Fitting a nanobody to the helices of FliJ

The helices of this target pose a chemical problem: charged side chains lie among nonpolar ones, so a binder must cover greasy patches without burying a charge that has no partner. The target is the flagellar FliJ protein from an uncultured Caudovirales phage, possibly just one domain of it, and the binder is a nanobody.

Target sequence: MSSLDKAVDYLRDHAGDYAVAEAQLVYMQELRKTVKAQLMKGFELQGFKTDAAQQREAYADAKYVQHLLALQQAVEQRERTRWLMIAAQARIEAEKANIYAGNRTDRAMR

Starting nanobody: QVQLVETGGGLVQPGGSLRLSCTASGFTLSSKDATWYRQAPGKQRELVAVIERDEELINYTDSVRGRFTISRDNTKNMVYLQMNSLKPEDTAVYYCNVSMLESWGQGTQVTVSS

Backbone model:
């Protein structure tokens, strides 16, 4: 199996990991909005009458902080997988350049 | 009981070098992609370097490319970060991590002081 084939197989074999990490990140970003809205509604029922007061209480709430920690982890996972996919693509481009250089050398020797 | 221990930090002058080590226990590194992160005071933790489990693929953040080298020794269950040509902006606590994001070590302090 050629070096180019190995790099292509890597991208195929790990595309699922990247897709899962990206989907999880997008989900967690949207869920943050839902968590905030649920907290604000709860504080409204507790007597916080303005959006500003509800928002301040929601941002300080432990459930919101816990979500931010989970979001940070989702970002880190997506970035780790993204960096490796970029490295795989760079290897493919390097292998393509090596093949081109070899083809030019073969032509010159003919 | 998954544990990651970072060592090798210290105080160095600009242009100096340090070699950080990350020792894993409670799991085998050979099946994991490994990363180094750093966190400067008042900043978010940032990705510095990543190495794939088969050592075929490596990437770095732009500010350290050409100066830092990530490597691994799966027989010792260790990951390394060789840091050369250190600059004051490299001052941070350095952490290693793997796919298990919930297991963070204490980190190791790197201080580059002019």
């Amino acid at each position: 199996m050629s070096s180019l084939d190995k790099a292509v197989d890597y991208l195929r074999d790990h595309a699922g990991d990247y897709a899962v990490a990206e989907a999880q990140l997008v989900y967690m970003q949207e869920l943050r909005k839902t968590v905030k809205a649920q907290l604000m509604k709860g504080f409204e029922l507790q007597g916080f009458k303005t959006d500003a007061a509800q928002q301040r209480e929601a941002y300080a709430d432990a459930k919101y902080v816990q979500h931010l920690l989970a979001l940070q982890q989702a970002v880190e996972q997506r970035e780790r997988t993204r960096w490796l996919m970029i490295a795989a693509q760079a290897r493919i481009e390097a292998e393509k350049a090596n093949i081109y250089a070899g083809n030019r050398t073969d032509r010159a020797m003919r | 009981q998954v544990q990651l221990v970072e060592t090798g930090g210290g105080l160095v002058q600009p242009g100096g070098s340090l070699r950080l080590s990350c020792t894993a226990s409670g799991f085998t590194l050979s099946s994991k992609d490994a990363t180094w992160y750093r966190q400067a005071p008042g900043k978010q933790r940032e990705l510095v370097a990543v190495i794939e489990r088969d050592e075929e693929l490596i990437n770095y953040t732009d500010s350290v490319r050409g100066r830092f080298t990530i490597s691994r020794d799966n027989t010792k269950n260790m990951v390394y970060l060789q840091m050369n040509s250190l600059k004051p902006e490299d001052t941070a606590v350095y952490y290693c991590n793997v796919s298990m994001l919930e297991s963070w070590g204490q980190g190791t302090q790197v201080t580059v002081s002019s």

Every structure and outcome here is computed, and none comes from a laboratory measurement. Numbering runs sequentially along each chain and follows no antibody scheme. CDR1, CDR2 and CDR3 are the nanobody's variable loops. Mutations are always in the nanobody, and each variant is made from, and compared with, the best design so far.

In what direction, if any, would Thr35 to Leu in CDR1 and Ile51 to Phe in CDR2 move binding? Prediction: downward. Both add nonpolar bulk, but neither the starting design nor this variant docks convincingly, so contacts cannot explain the decline.

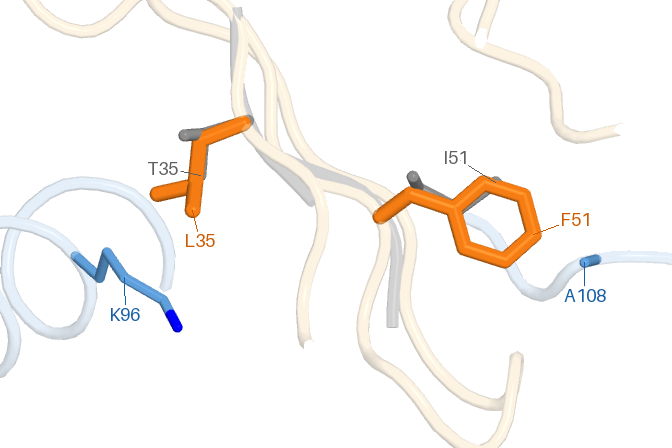
Thr35 to Leu and Ile51 to Phe near target Lys96 and Ala108, the old binder overlaid on the new pose, with old side chains gray, new ones orange and target residues blue. Here and below, any dashes link polar atoms that lie close in one sampled model; only those that persist from model to model count as bonds in the text.

Assume Leu57 to Gly is introduced in CDR2. Is binding expected to drop? Prediction: yes, it drops. Glycine removes a hydrophobic side chain and loosens the backbone, though without a reliable complex the cause stays open.

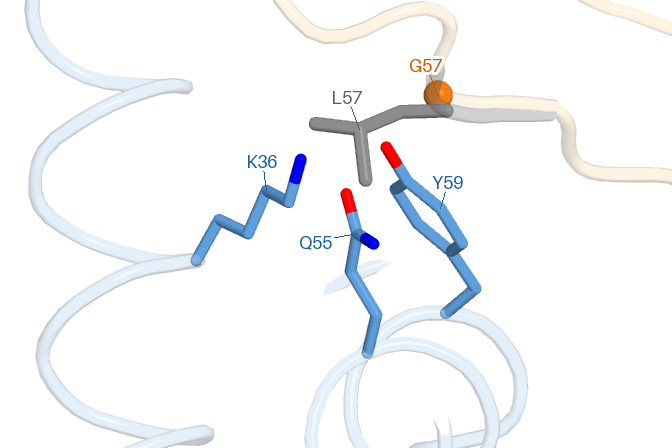
Leu57 to Gly near target Lys36, Gln55 and Tyr59, with the old binder overlaid.

Is Val50 to Trp in CDR2, with Ser99 to Asp in CDR3, an upgrade? Prediction: no, a downgrade. A large ring and a negative charge arrive together, and the binder's placement remains too uncertain to blame either.

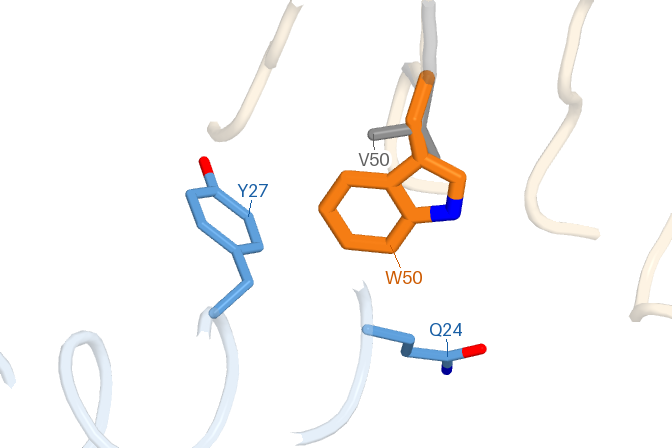
Val50 to Trp near target Gln24 and Tyr27, with the old binder overlaid.

Can Val50 to Tyr and Leu57 to Tyr be regarded as beneficial? Prediction: no, they are detrimental. Tyrosine is common in antibody interfaces, yet adding it at these CDR2 positions yields no settled complex to interpret.

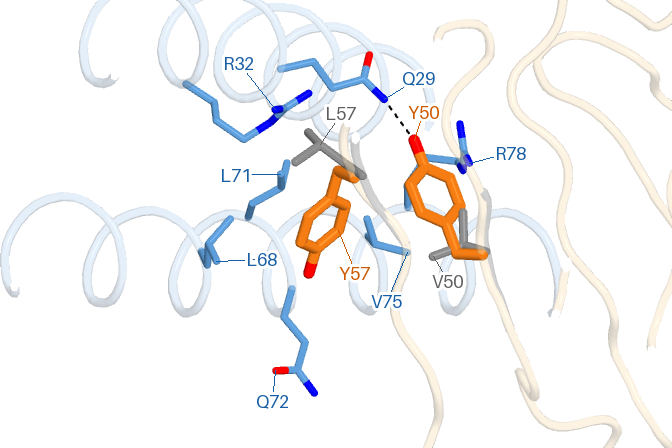
Leu57 to Tyr and Val50 to Tyr near target Gln29, Arg32, Leu68 and Leu71, with the old binder overlaid.

Is there any binding benefit from Leu29 to Ile in CDR1? Prediction: yes, there is a benefit. The model now finds a credible docking position, although Ile29 makes no lasting contact with the target. Branching nearer the backbone may help shape the loop. This variant becomes the best design so far.

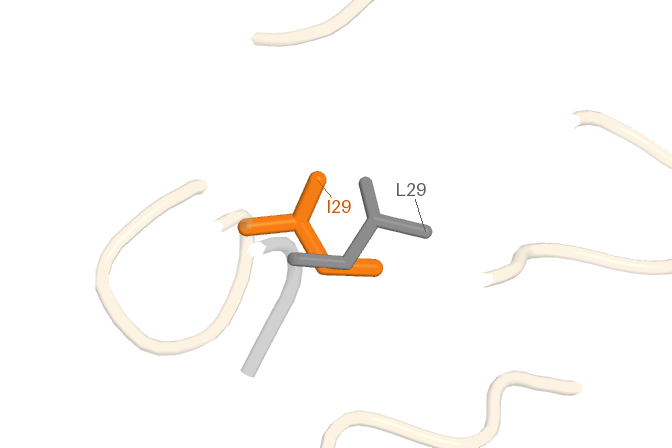
Leu29 to Ile, with no target residue near enough to draw.

Would Asp33 to Val in CDR1, Asp54 to Ile in CDR2 and Asn97 to Tyr in CDR3 raise or lower binding? Prediction: lower it greatly. Beforehand, Asp33 rests on target Leu84, Asp54 grazes target Tyr10, and Asn97 has no regular partner. With all three made more hydrophobic, the docking becomes uncertain, and no single mutation can be blamed.

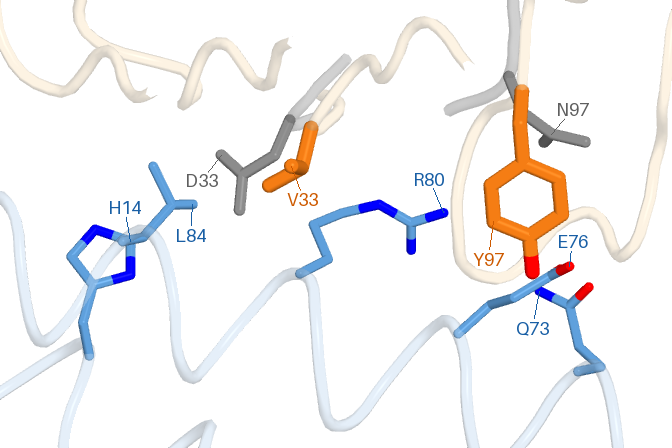
Asp33 to Val and Asn97 to Tyr, laid onto the earlier pose near target His14, Glu76, Arg80 and Leu84.

Which way would Ser99 to Asp alone move binding? Prediction: sharply downward. Ser99 brushes target Arg80, so an acid looks like a natural partner, yet the variant has no dependable placement. The contacts do not explain this.

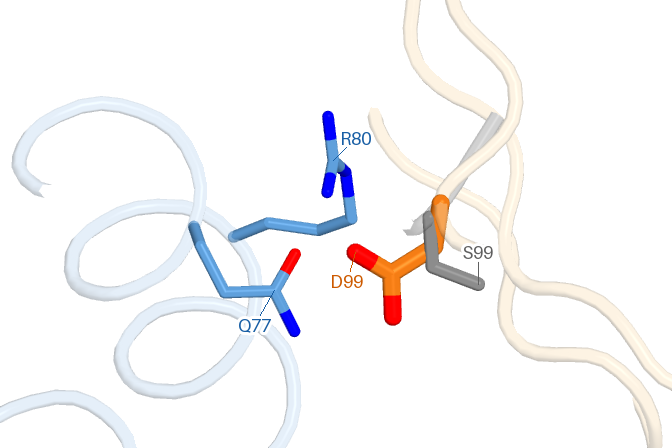
Ser99 to Asp, laid onto the earlier pose near target Gln77 and Arg80.

Suppose Glu56 to Val is made in CDR2. Does binding fall? Prediction: yes, it falls. Glu56 lies against target Lys6 and Tyr10, forms salt bridges with Lys6 and Arg91, and has a backbone hydrogen bond to Arg91. Valine cannot pair with charges, which may be why this variant no longer docks clearly.

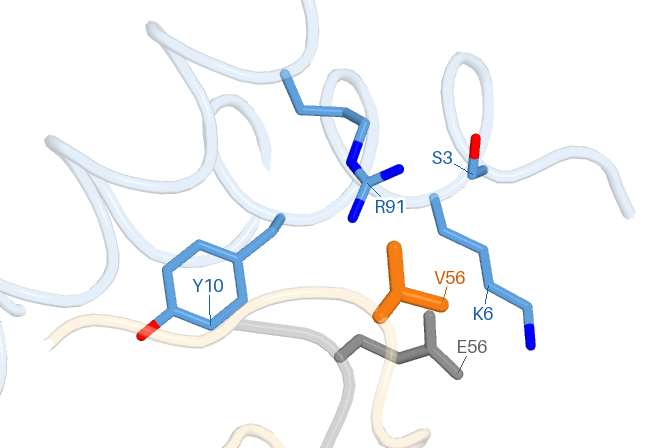
Glu56 to Val with target Ser3, Lys6, Tyr10 and Arg91.

Is Asp33 to Tyr, with Met100 to Ser and Glu102 to Thr in CDR3, an upgrade? Prediction: no, a major downgrade. Asp33 sits on target Leu84, while Met100 skims target Gln77 and Arg80, and Glu102 skims Gln73. Afterward no trustworthy complex emerges. Tyrosine may crowd position 33, but the other mutations could matter too.

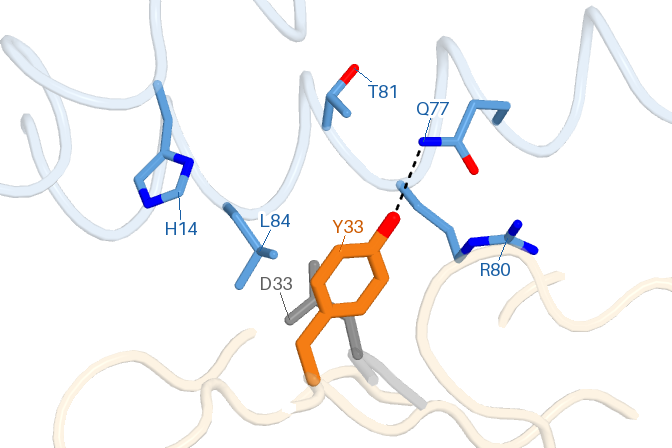
Asp33 to Tyr with target His14, Arg80, Thr81 and Leu84.

Can Glu52 to Asp in CDR2, combined with Glu56 to Val and Ser99 to Asp, be called beneficial? Prediction: yes, it is beneficial. Asp99 forms a salt bridge with target Arg80. Val56 gives up the glutamate's salt bridges but keeps the backbone hydrogen bond to target Arg91, and lies against Arg91 and Ser3. The binder's Asp54 now meets target Lys6. Glu52 grazed target Tyr10, His14 and Leu84, whereas the shorter Asp52 grazes only Leu84.

Val56 and Asp99 each lower predicted binding alone, so context matters. Shortening residue 52 may let the loops seat differently, but that mutation is never tested by itself. All three are carried forward.

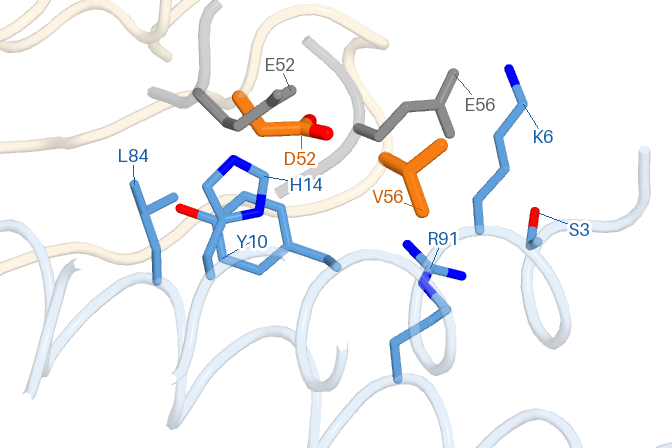
Glu56 to Val and Glu52 to Asp with target Ser3, Lys6, Tyr10, Leu84 and Arg91.

Does Asp52 to Pro bring any benefit? Prediction: none, and it is a serious liability. Asp52 has only a light touch on target Leu84, yet with proline the binder has no clear placement. Proline restricts the backbone and lacks an amide hydrogen, so it may distort CDR2.

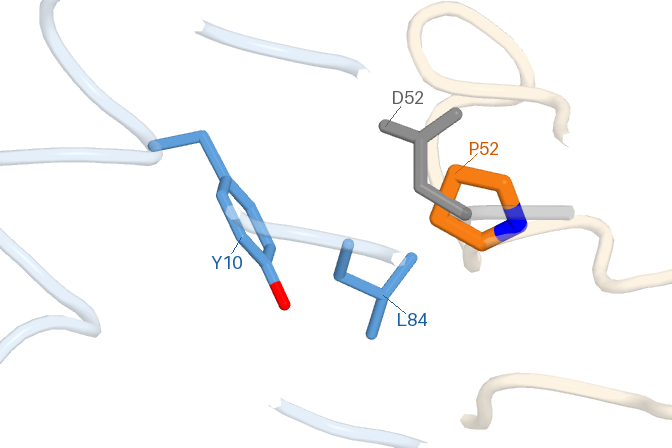
Asp52 to Pro with target Tyr10 and Leu84.

Would Val56 to Gln, Ile58 to Met and Asn59 to Trp, all in CDR2, raise or lower binding? Prediction: lower it by a wide margin. Val56 meets target Ser3 and Arg91, Ile58 brushes Ala87, and Asn59 rests on target Trp83 while hydrogen bonding to its backbone. The variant loses its defined fit. Replacing that compact polar anchor with a bulky ring is one plausible cause.

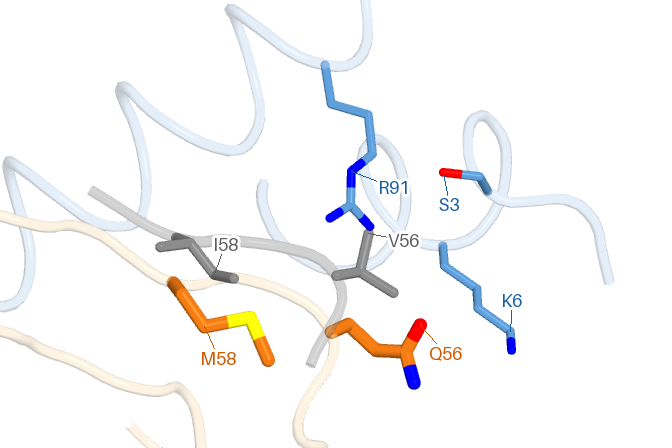
Val56 to Gln and Ile58 to Met with target Ser3, Lys6 and Arg91.

In what direction would Asp33 to Asn, Ile51 to Lys and Leu57 to Val move binding? Prediction: steeply downward. At this stage Asp33 hydrogen bonds to target Tyr10, forms a salt bridge with Arg80 and rests on Leu84; neutral Asn33 only grazes Arg80 and Leu84. Lys51 loses isoleucine's faint touch on Leu84.

Leu57 spans target Ala7, Tyr10, Ala87, Ala88 and Arg91, while the shorter valine picks up Leu84 but misses Ala7 and Arg91. The binder's Asp54 and Val56 also lose packing. New contacts, from binder Leu47 to target Arg80 and binder Asp52 to target Tyr10, apparently do not compensate.

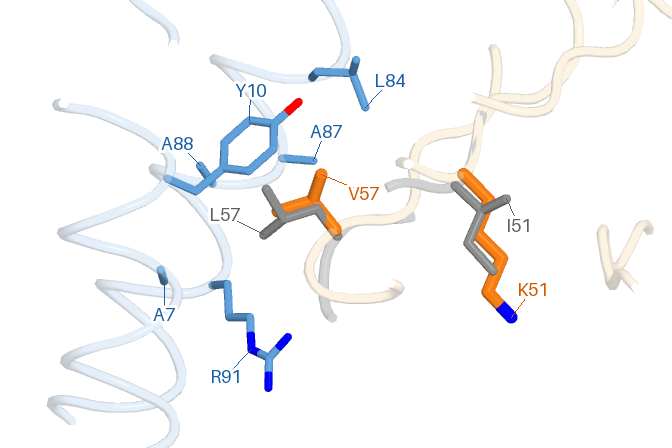
Leu57 to Val and Ile51 to Lys with target Ala7, Tyr10, Leu84, Ala87, Ala88 and Arg91.

Assume Asp54 to Glu, Val56 to Pro and Leu57 to Ile are introduced. Should binding drop? Prediction: yes, it drops. Glu54 keeps only a weak touch on target Lys6. Pro56 retains the backbone hydrogen bond to target Arg91 but trades packing on Ser3 and Arg91 for Lys6. Ile57 exchanges Arg91 for Leu84, and binder Asn59 gains target Ala87. Reduced packing around Arg91 may contribute.

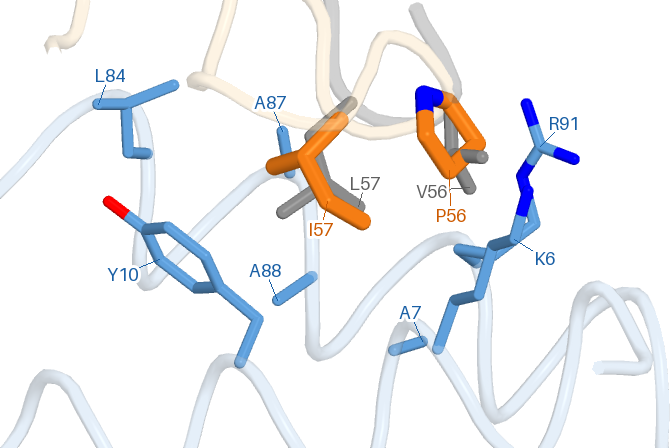
Leu57 to Ile and Val56 to Pro with target Lys6, Tyr10, Leu84, Ala87 and Arg91.

Is Asp54 to Pro with Leu57 to Ile an upgrade? Prediction: no, a severe downgrade. Asp54 lies against target Lys6 and Leu57 fills the patch around Tyr10, but the variant cannot be placed reliably. Since the previous variant still docks with Ile57, suspicion falls on proline, which removes an acid and stiffens the loop.

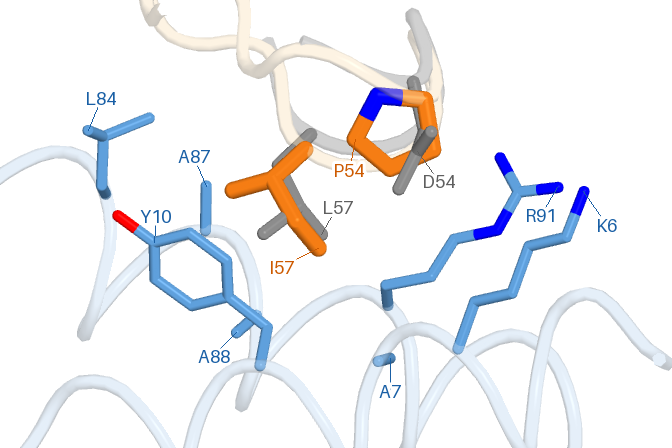
Leu57 to Ile and Asp54 to Pro with target Lys6, Ala7, Tyr10 and Arg91.

Can Val50 to Met and Met100 to Trp be regarded as beneficial? Prediction: no, they are highly detrimental. Met50 covers target Trp83 and Leu84 just as valine does. Trp100, however, leaves methionine's partners, target Glu76 and Gln77, for Arg80. The salt bridges from binder Asp33 and Asp99 to Arg80 vanish, as does the packing of binder Tyr37 on Glu76. The ring may crowd the arginine, though Met50 could share responsibility.

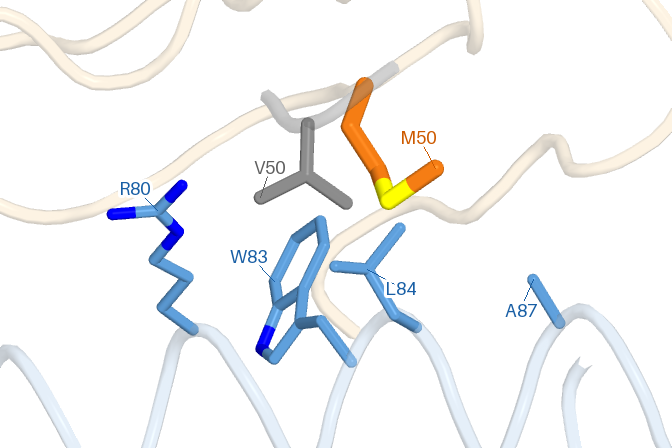
Val50 to Met with target Arg80, Trp83, Leu84 and Ala87.

Is there any benefit from Asp52 to Tyr? Prediction: none, and the cost is large. Aspartate's slight contact with target Leu84 gives way to an unresolved complex. Together with the glutamate and proline results, this suggests that position 52 suits a short polar side chain that leaves the backbone free.

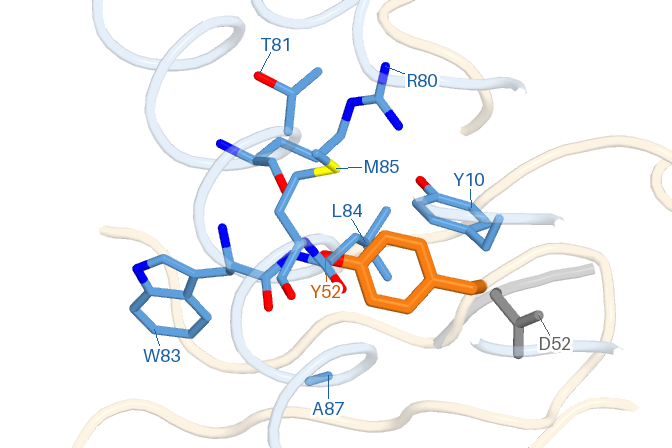
Asp52 to Tyr, laid onto the earlier pose near target Tyr10, Arg80, Trp83 and Leu84.

Would Ile58 to Thr and Met100 to Gly raise or lower binding? Prediction: raise it, most likely. Thr58 brushes target Ala87 as isoleucine does, and Gly100 gives up methionine's packing on target Glu76 and Gln77. The gains appear in the binder's framework: Tyr37 hydrogen bonds to target Arg80, and Leu47 settles against Glu76 and Arg80.

Meanwhile binder Asp33 loses its salt bridge to Arg80, and Val56 its packing on Arg91. Removing bulk at position 100 may let the framework approach, although neither mutation is isolated. Both are carried forward.

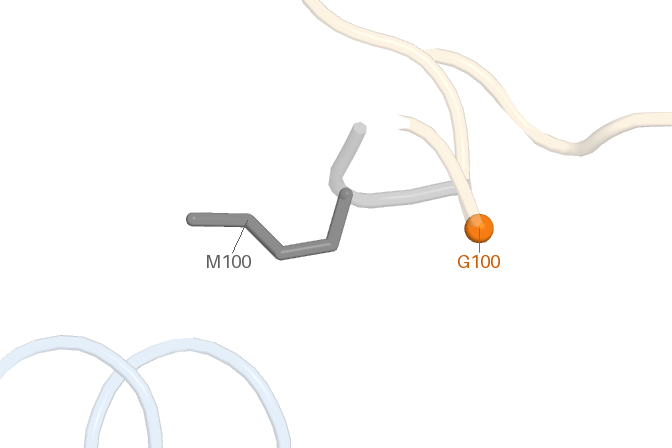
Met100 to Gly, with the old binder overlaid and no target residue near enough to draw.

Which way would Thr35 to Asp move binding? Prediction: downward. Thr35 rests against target Arg80, and aspartate turns that contact into a salt bridge. However, binder Tyr37 loses its hydrogen bond to Arg80, and Leu47 comes away from Glu76 and Arg80. The new charge pair seems to cost more than it supplies.

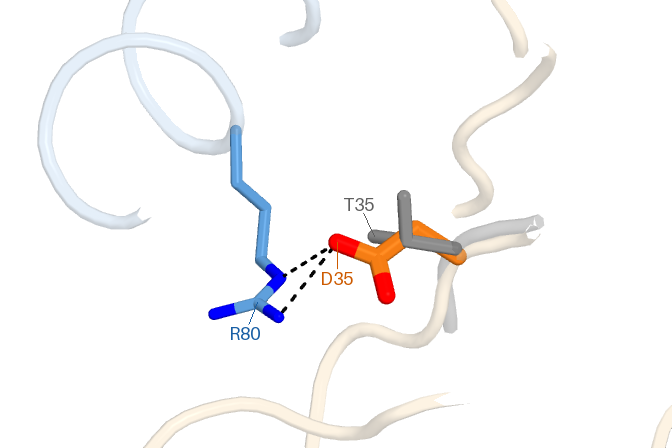
Thr35 to Asp with target Arg80.

The best design overall carries Leu29 to Ile, Glu52 to Asp, Glu56 to Val, Ile58 to Thr, Ser99 to Asp and Met100 to Gly. It is predicted to bind far better than the start, with moderate confidence in the modelled interface.

Final nanobody: QVQLVETGGGLVQPGGSLRLSCTASGFTISSKDATWYRQAPGKQRELVAVIDRDEVLTNYTDSVRGRFTISRDNTKNMVYLQMNSLKPEDTAVYYCNVDGLESWGQGTQVTVSS

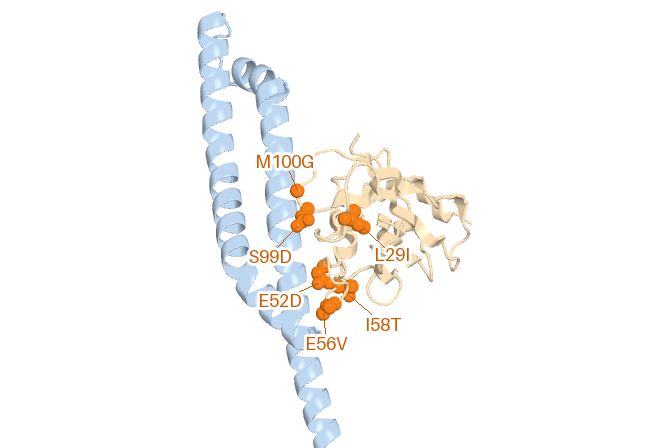
The whole final complex, target pale blue and binder pale orange, with side chains that differ from the start as orange spheres.

What does this target want from a binder? The predictions favor an interface carried largely by CDR2 and the framework. Aliphatic side chains cover the nonpolar patches: binder Leu57 on target Tyr10, Ala87 and Ala88, Val50 on Arg80, Trp83 and Leu84, and Leu47 on Glu76, Glu79, Arg80 and Trp83. The binder's small polar Asn59 and Thr61 also meet Trp83, with Asn59 bonding to its backbone.

Among the charged target residues, Glu76 pairs with binder Arg45, and Arg80 is best served by a neutral Thr35 and a hydrogen bond from Tyr37. Binder Asp54 and Val56 sit against Lys6, and position 56 makes a backbone hydrogen bond to Arg91. Short acids at binder positions 33 and 52 border target Leu84. Ile29 and Gly100 are favored without steady contacts, and Asp99 only in combination.

The predictions discourage proline or tyrosine at position 52 and aspartate at 35. More tentatively, since these mutations come in groups, they discourage proline at 54, bulky rings at 50, 59 and 100, and replacing Asp33 or Leu57. They favor a compact fit that preserves the packing around target Arg80 over an extra salt bridge that disturbs it.